Engineer: The surface this minibinder covers has two parts: a patch of strands, and a stretch of helices and loops toward the C-terminus. It belongs to an RNA-binding S4 domain-containing protein from Alphaproteobacteria.

The target is: MNEKIRLDTWLWYARFYKSRTLSSKAISSGHLRVNSTKVNKPASKIQIDDVLTINYGNGVRLIQVKNLGSRRGPASEAQELYFDKSTKETTSFDLNSVSEKSNKSANKRPTKKDRRILDKIVAKTLE

The 82-residue starting binder is: QEEEEEEESAAALRRKLRKLRRQIISTALRILRARAAEQGGGDGEEEEEEQEGIQRTINNLQFDLVTLIHEAKQIAKKLKAQ

A model of the two together, with the target as the first chain:
């Protein structure tokens, strides 16, 4: 049988939020996705190997559930609950480069040339 | 035949990848448009509140973009393995 845990509880165990209430609020506010699917219910169940996308204050985190945990332990124990995949998955998709290649300030509205540049960047990112 | 599910799954993966590529480009363009709107802000508390709303919009679009790129990469990886 696959063991599962509530998303709000797990986020609290893993120390992504200081309280279970804050975890629940983040989920209901739409800051969490599980396996690329929106999750608005704090009691939603997750399991080992599920991939979470988190809007984590100062950026976006991509993590994979490693263990379900049994309590909110110290930080070292919390870090063992997941793998952080953020850097690997988001490397090199830099929207600032679109403005540079189109010879425009980043504060200008996008044009058809910008779309063609984006097509090339996406193709390279997905290689 | 026994392999129809696997081939339909591959065809389904290719359709999903095409949709995700379109969504990635659309989301990226929305971020660029929102950044352009950010430059129009002024001073004051009312303008500060509007700038916070634009920043939240950009953050939410970035959240979508990371999600889409990750899913697209996983699908591309599955297709290469076949």
């Amino acid at each position: 049988m696959n063991e599962k845990i509530r998303l709000d509880t797990w986020l609290w165990y893993a120390r992504f939020y200081k309280s279970r209430t804050l975890s629940s609020k983040a989920i209901s506010s739409g800051h969490l996705r599980v396996n690329s699917t929106k999750v608005n219910k704090p009691a939603s169940k997750i399991q080992i190997d599920d991939v979470l996308t988190i809007n984590y204050g100062n950026g976006v985190r991509l993590i994979q559930v490693k263990n379900l945990g049994s309590r909110r332990g110290p930080a070292s124990e919390a870090q063992e609950l997941y793998f952080d995949k953020s850097t690997k998955e988001t490397t090199s998709f830099d929207l600032n480069s679109v403005s540079e290649k189109s010879n425009k300030s980043a504060n200008k509205r996008p044009t058809k040339k910008d779309r063609r540049i984006l097509d090339k960047i996406v193709a390279k990112t997905l290689e | 035949q026994e392999e129809e599910e696997e081939e339909e799954s591959a065809a389904a993966l290719r359709r999903k990848l095409r949709k995700l590529r379109r969504q990635i480009i659309s989301t990226a363009l929305r971020i660029l448009r929102a950044r352009a709107a950010e430059q129009g802000g002024g001073d004051g508390e009312e303008e500060e509140e509007e700038q916070e709303g634009i920043q939240r919009t950009i953050n939410n679009l970035q959240f979508d973009l990371v999600t889409l790129i990750h899913e697209a990469k996983q699908i591309a990886k599955k297709l290469k393995a076949q």

Analyst: Binder helix 1 lies along the helices and loops, while helix 2 crosses the strands and also reaches the target's last helix. Every structure and outcome we discuss is computed rather than measured.

Engineer: If we introduce I25T+L29M, should we expect the binder to improve?

Analyst: No, expect no meaningful change, so the start remains the running best. On helix 1, threonine keeps isoleucine's contact with target R115 and adds a hydrogen bond to D119. Methionine meets target P110, R115 and L118 just as leucine does, apparently an even hydrophobic exchange.

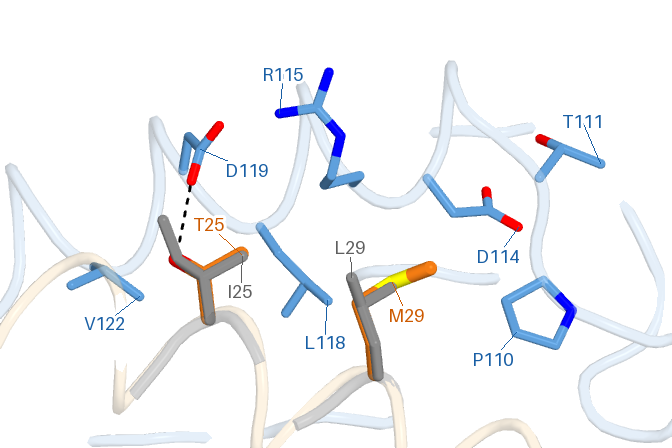
I25T+L29M near target P110, R115, L118 and D119, with old side chains gray, new ones orange and target residues blue. Throughout, dashed lines are the polar contacts of just the one model drawn; the text counts only contacts that most of the models share.

Engineer: Is A36R tolerated without loss of affinity?

Analyst: Yes, and predicted affinity even improves. Alanine on helix 1 touches target R109, whereas arginine lies against K108 and forms a salt bridge with D114. That charge pair probably outweighs the contacts lost by binder L32 and Q39. A36R is carried forward.

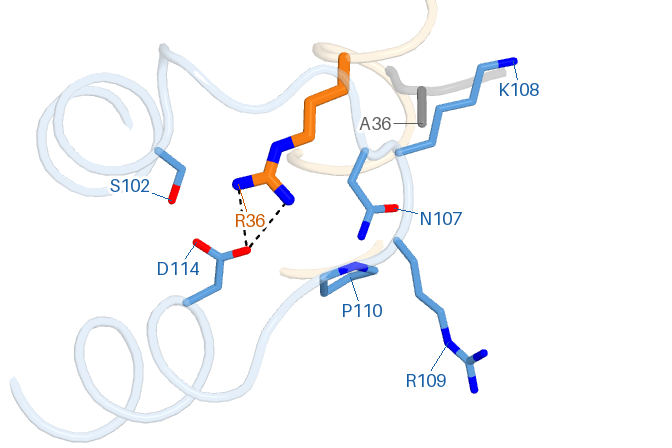
A36R near target K108, R109 and D114.

Engineer: Can you tell me whether F63L+V66I+A76K damages the interface?

Analyst: Yes, predicted binding suffers badly. Binder F63, on helix 2, spreads across the target's strands, and the smaller leucine gives up T53 and V60 there. Isoleucine loses target L62, binder N59 loses hydrogen bonds, and lysine gains one to the target L126 backbone. Poorer strand coverage is a plausible cause, though no replacement is isolated.

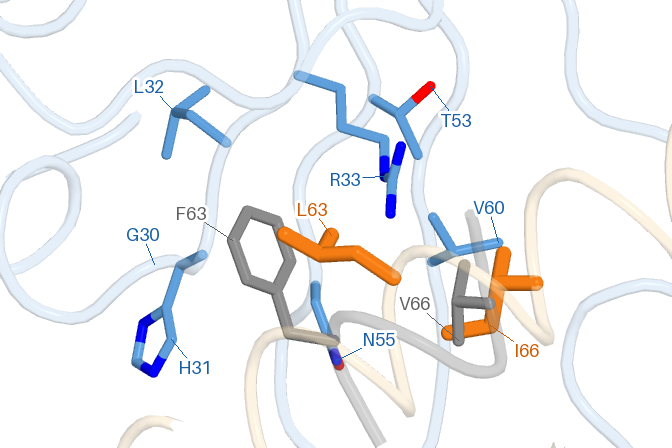
F63L+V66I near target H31, T53, N55 and V60.

Engineer: Assess whether L65M+H70D damages binding.

Analyst: It does; binding is predicted to suffer. On helix 2, methionine preserves leucine's contact with target F93. Aspartate gives up histidine's contact with target V51 and pairs with K85, while binder R35 loses its hydrogen bond to target N96. A charge may sit poorly by the target's hydrophobic V51 and L62, but either replacement could be responsible.

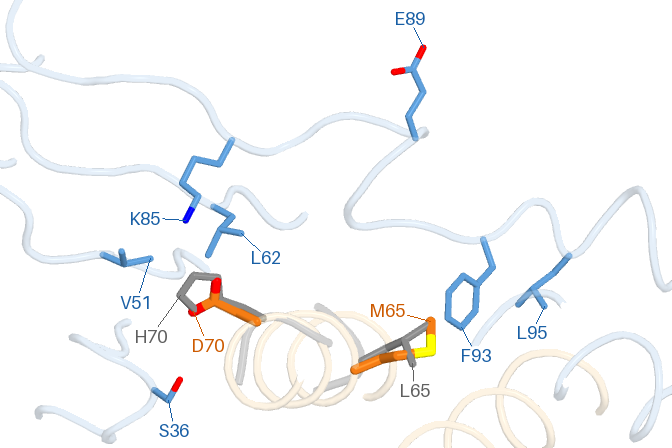
L65M+H70D near target V51, L62, K85 and F93.

Engineer: Is the A28I+K80R variant likely to gain or lose affinity?

Analyst: It is predicted to lose a great deal. Position 28 on helix 1 trades target F93 for L95, and binder R36 loses its salt bridge. Arginine at 80 bonds to the target E127 backbone as lysine does. The branched isoleucine may shift helix 1, although the two effects cannot be separated here.

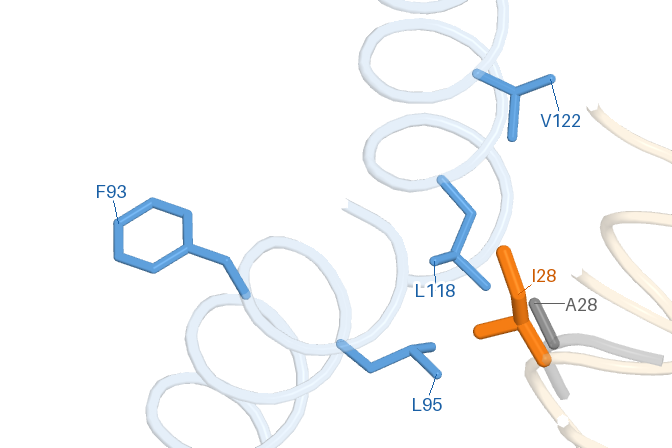
A28I near target F93, L95 and L118.

Engineer: Would the L29T variant outcompete the running best?

Analyst: No, it would be expected to lose. Leucine spans target P110 and L118, while threonine reaches only P110. Although binder A28 gains contact with target L95, position 29 seems to need a longer nonpolar side chain.

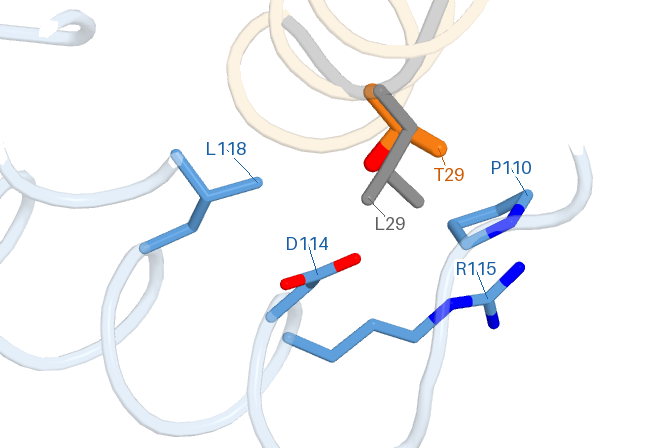
L29T near target P110 and L118.

Engineer: If we introduce N59F, should we expect an improvement?

Analyst: No, expect a decline. This helix 2 asparagine hydrogen-bonds to target N55 and the backbones of G57 and G59. Phenylalanine rests against target H31, N55 and G57 but cannot make those bonds, and binder N60 and T67 lose theirs too. The ring apparently cannot replace a polar network.

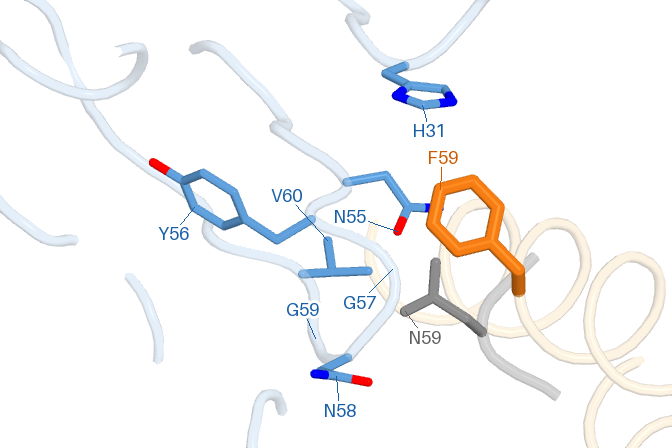
N59F near target H31, N55, G57 and G59.

Engineer: Is I25Q+T67D tolerated without loss of affinity?

Analyst: Yes, with predicted affinity about unchanged. Glutamine adds hydrogen bonds to target D119 and the R115 backbone. On helix 2, aspartate turns threonine's hydrogen bond with target R33 into a salt bridge and also bonds to T53. The cost of stripping water from polar groups may cancel these gains. Neither replacement is kept.

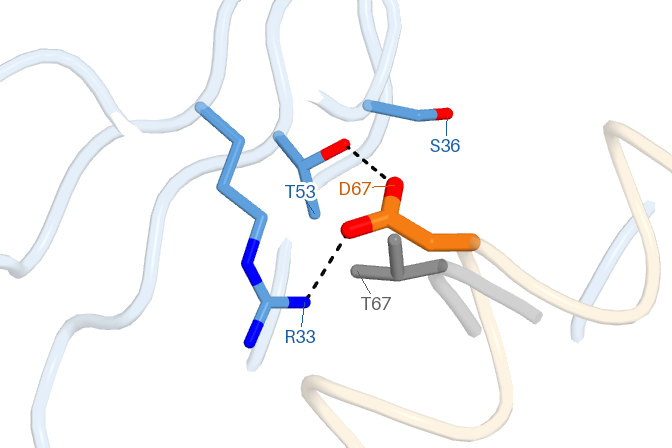
T67D near target R33, S36 and T53.

Engineer: Can you tell me whether R36A+F63Y damages the interface?

Analyst: Yes, modelled binding suffers severely. Alanine gives up the salt bridge to target D114. Tyrosine bonds to the backbone of target L32 and R33 but loses phenylalanine's contacts with H31 and N55, while binder N59 and N60 lose hydrogen bonds. Both helices are affected, so neither replacement takes sole blame.

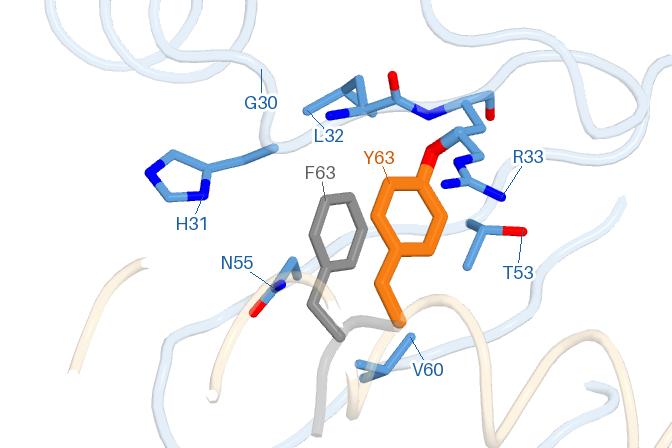
F63Y near target H31, L32, R33 and N55.

Engineer: Assess whether I24M+R33E damages binding.

Analyst: It doesn't; predicted binding improves. On helix 1, methionine keeps target F93 and extends to V122. Binder R33 only grazes the target's positive K108 and R109, whereas glutamate settles against P110. Longer hydrophobic reach and relief of charge repulsion may both help. Both replacements join A36R in the running best.

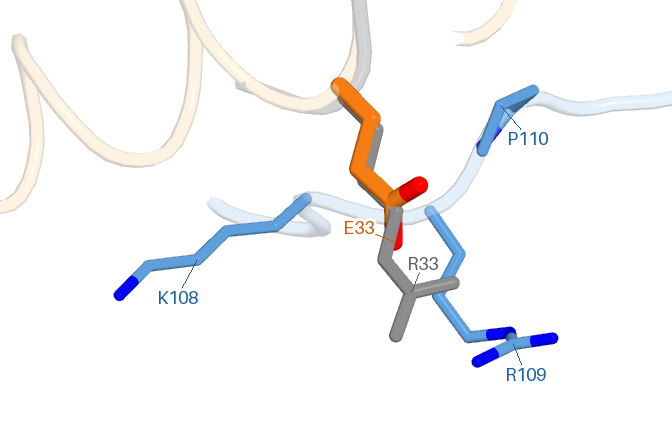
Binder R33E near target K108, R109 and P110.

Engineer: Is the R35P variant likely to gain or lose affinity?

Analyst: A loss is predicted. Arginine's hydrogen bond to target N96 disappears, and proline makes no lasting contact. The neighboring binder R36 also lets go of target K108 and D114. Proline lacks a backbone amide hydrogen, so it probably distorts this part of helix 1.

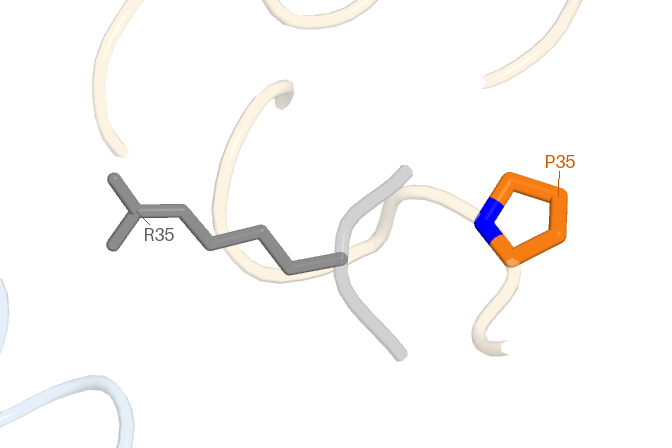
R35P, with the old binder laid onto the new pose and no target residue near enough to draw.

Engineer: Would the I25T+A28G+K80R variant outcompete the running best?

Analyst: Yes, the predictions suggest it would. Threonine adds a hydrogen bond to target D119, glycine largely withdraws from F93, L95 and L118, and arginine loses the bond to E127. Meanwhile, binder R21 gains target A123 and binder M24 gains target L126. Glycine may let helix 1 settle differently, but no single replacement can be credited. All three are carried forward.

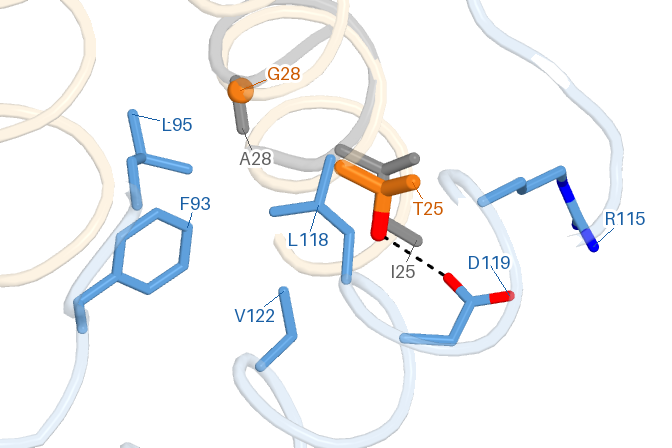
I25T+A28G near target F93, L95, L118 and D119.

Engineer: If we introduce L29D+R80K, should we expect an improvement?

Analyst: No, expect a steep decline. Leucine touches target P110, D114, R115 and L118, while aspartate retains only P110. Position 80 hardly meets the target either way. The likelier cause is a short, negative side chain that abandons target L118 and may repel D114, consistent with L29T.

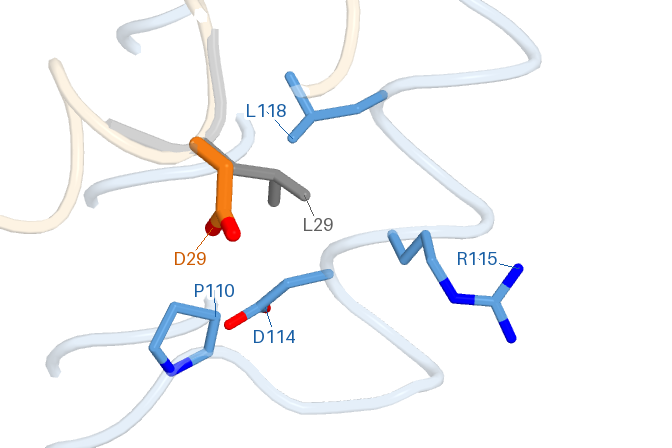
L29D near target P110, D114, R115 and L118.

Engineer: Is binder L32F tolerated without loss of affinity?

Analyst: No, predicted affinity falls. Leucine on helix 1 touches target V98, and phenylalanine adds L95, S99, D114 and L118. The contacts don't explain the decline, since the ring touches more of the target yet fares worse.

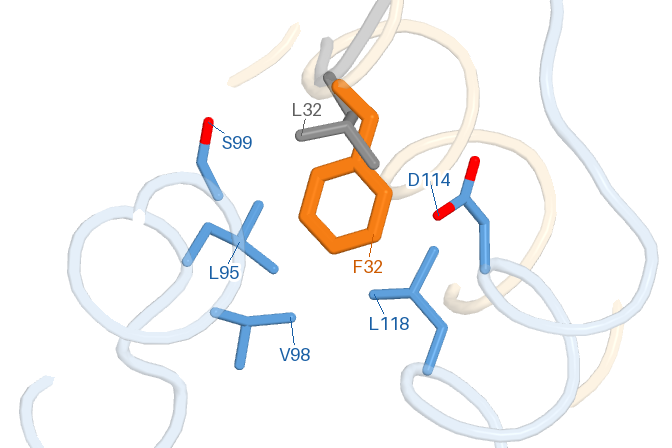
Binder L32F near target L95, V98, S99 and L118.

Engineer: Can you tell me whether R56M+A72G+A76V damages the interface?

Analyst: No, binding is expected to hold. On helix 2, position 56 has no lasting target contact before or after. Glycine at 72 mostly releases target L126 while valine at 76 picks it up, so they may offset each other. The running best stays as it is.

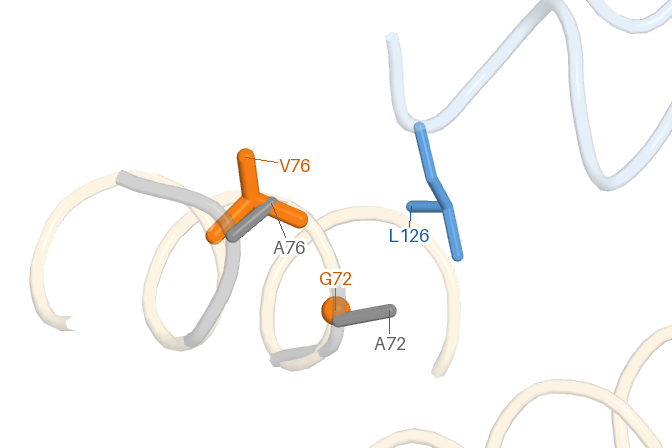
A72G+A76V near target L126.

Engineer: Assess whether S26D+T67P damages binding.

Analyst: It doesn't; computed binding is stable. Serine on helix 1 has no steady partner, whereas aspartate forms a salt bridge with target R115. Proline loses threonine's bond to target R33, keeps S36 and adds T53. A gain may balance a loss, or both may be minor. Neither is kept.

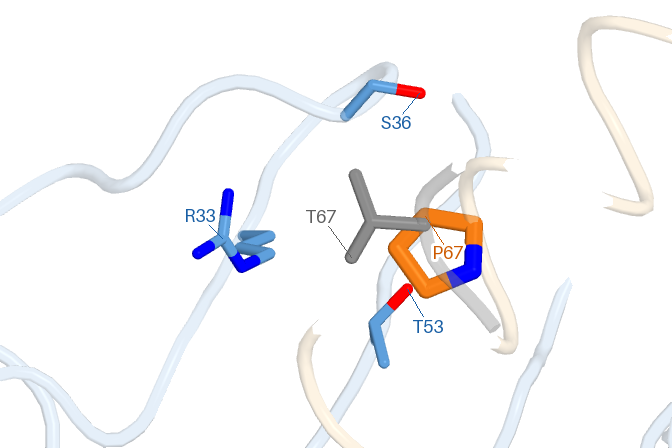
T67P near target R33, S36 and T53.

Engineer: Is the T25K+G28M+L29R variant likely to gain or lose affinity?

Analyst: A large loss is predicted. Lysine swaps the hydrogen bond with target D119 for a salt bridge, and methionine reaches L95, L118, I121 and V122. However, arginine keeps only target P110 of leucine's partners, and binder M24 and I69 both lose target F93. Bulk at 28 and charge at 29 could each contribute.

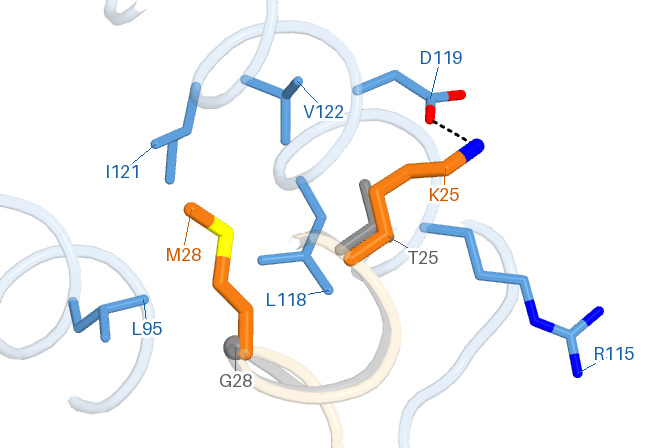
T25K+G28M near target L95, L118, D119 and V122.

Engineer: Would the G28Y variant outcompete the running best?

Analyst: No, it would be expected to lose. Where glycine makes little contact, tyrosine presses against target L95, L118 and V122, but binder M24 and I69 again lose target F93. This single replacement suggests that bulk at 28 displaces the F93 loop from its other partners.

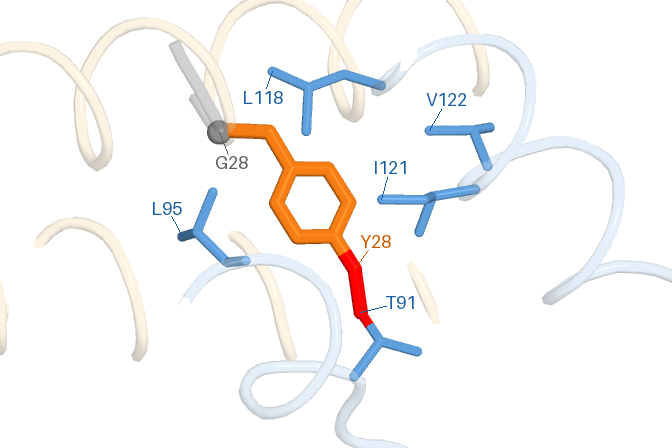
G28Y near target L95, L118 and V122.

Engineer: Which design comes out best overall?

Analyst: The one carrying I24M+I25T+A28G+R33E+A36R+K80R. It is predicted to bind far better than the start, with a confidently modelled interface.

Its sequence is: QEEEEEEESAAALRRKLRKLRRQMTSTGLRILEARRAEQGGGDGEEEEEEQEGIQRTINNLQFDLVTLIHEAKQIAKKLRAQ

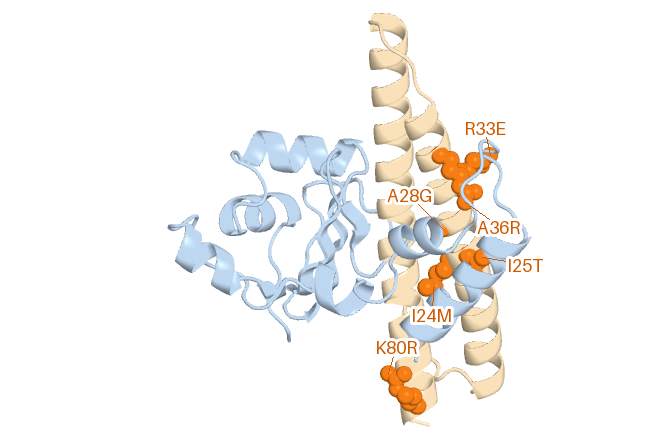
The final complex, with the target pale blue, the binder pale orange and side chains that differ from the start as orange spheres.

Engineer: What does this target want from a binder?

Analyst: On helix 1, the predictions favor leucine or a similar nonpolar side chain at 29, reaching target L118, and arginine at 36, pairing with target D114. They also favor methionine at 24, threonine at 25, glycine at 28 and glutamate at 33, though those gains appear only in combinations.

On helix 2, they favor phenylalanine at 63 across the strands and asparagine at 59 for its hydrogen bonds. Binder V66 and H70 seem worth keeping against the strands, as do L65 and I69 against target F93. Positions 25 and 67 appear more permissive.

The predictions argue against bulk at 28, polar or charged residues at 29, phenylalanine at 32 or 59, and proline at 35. They often favor preserving the neighbors' contacts over adding new ones at a single position.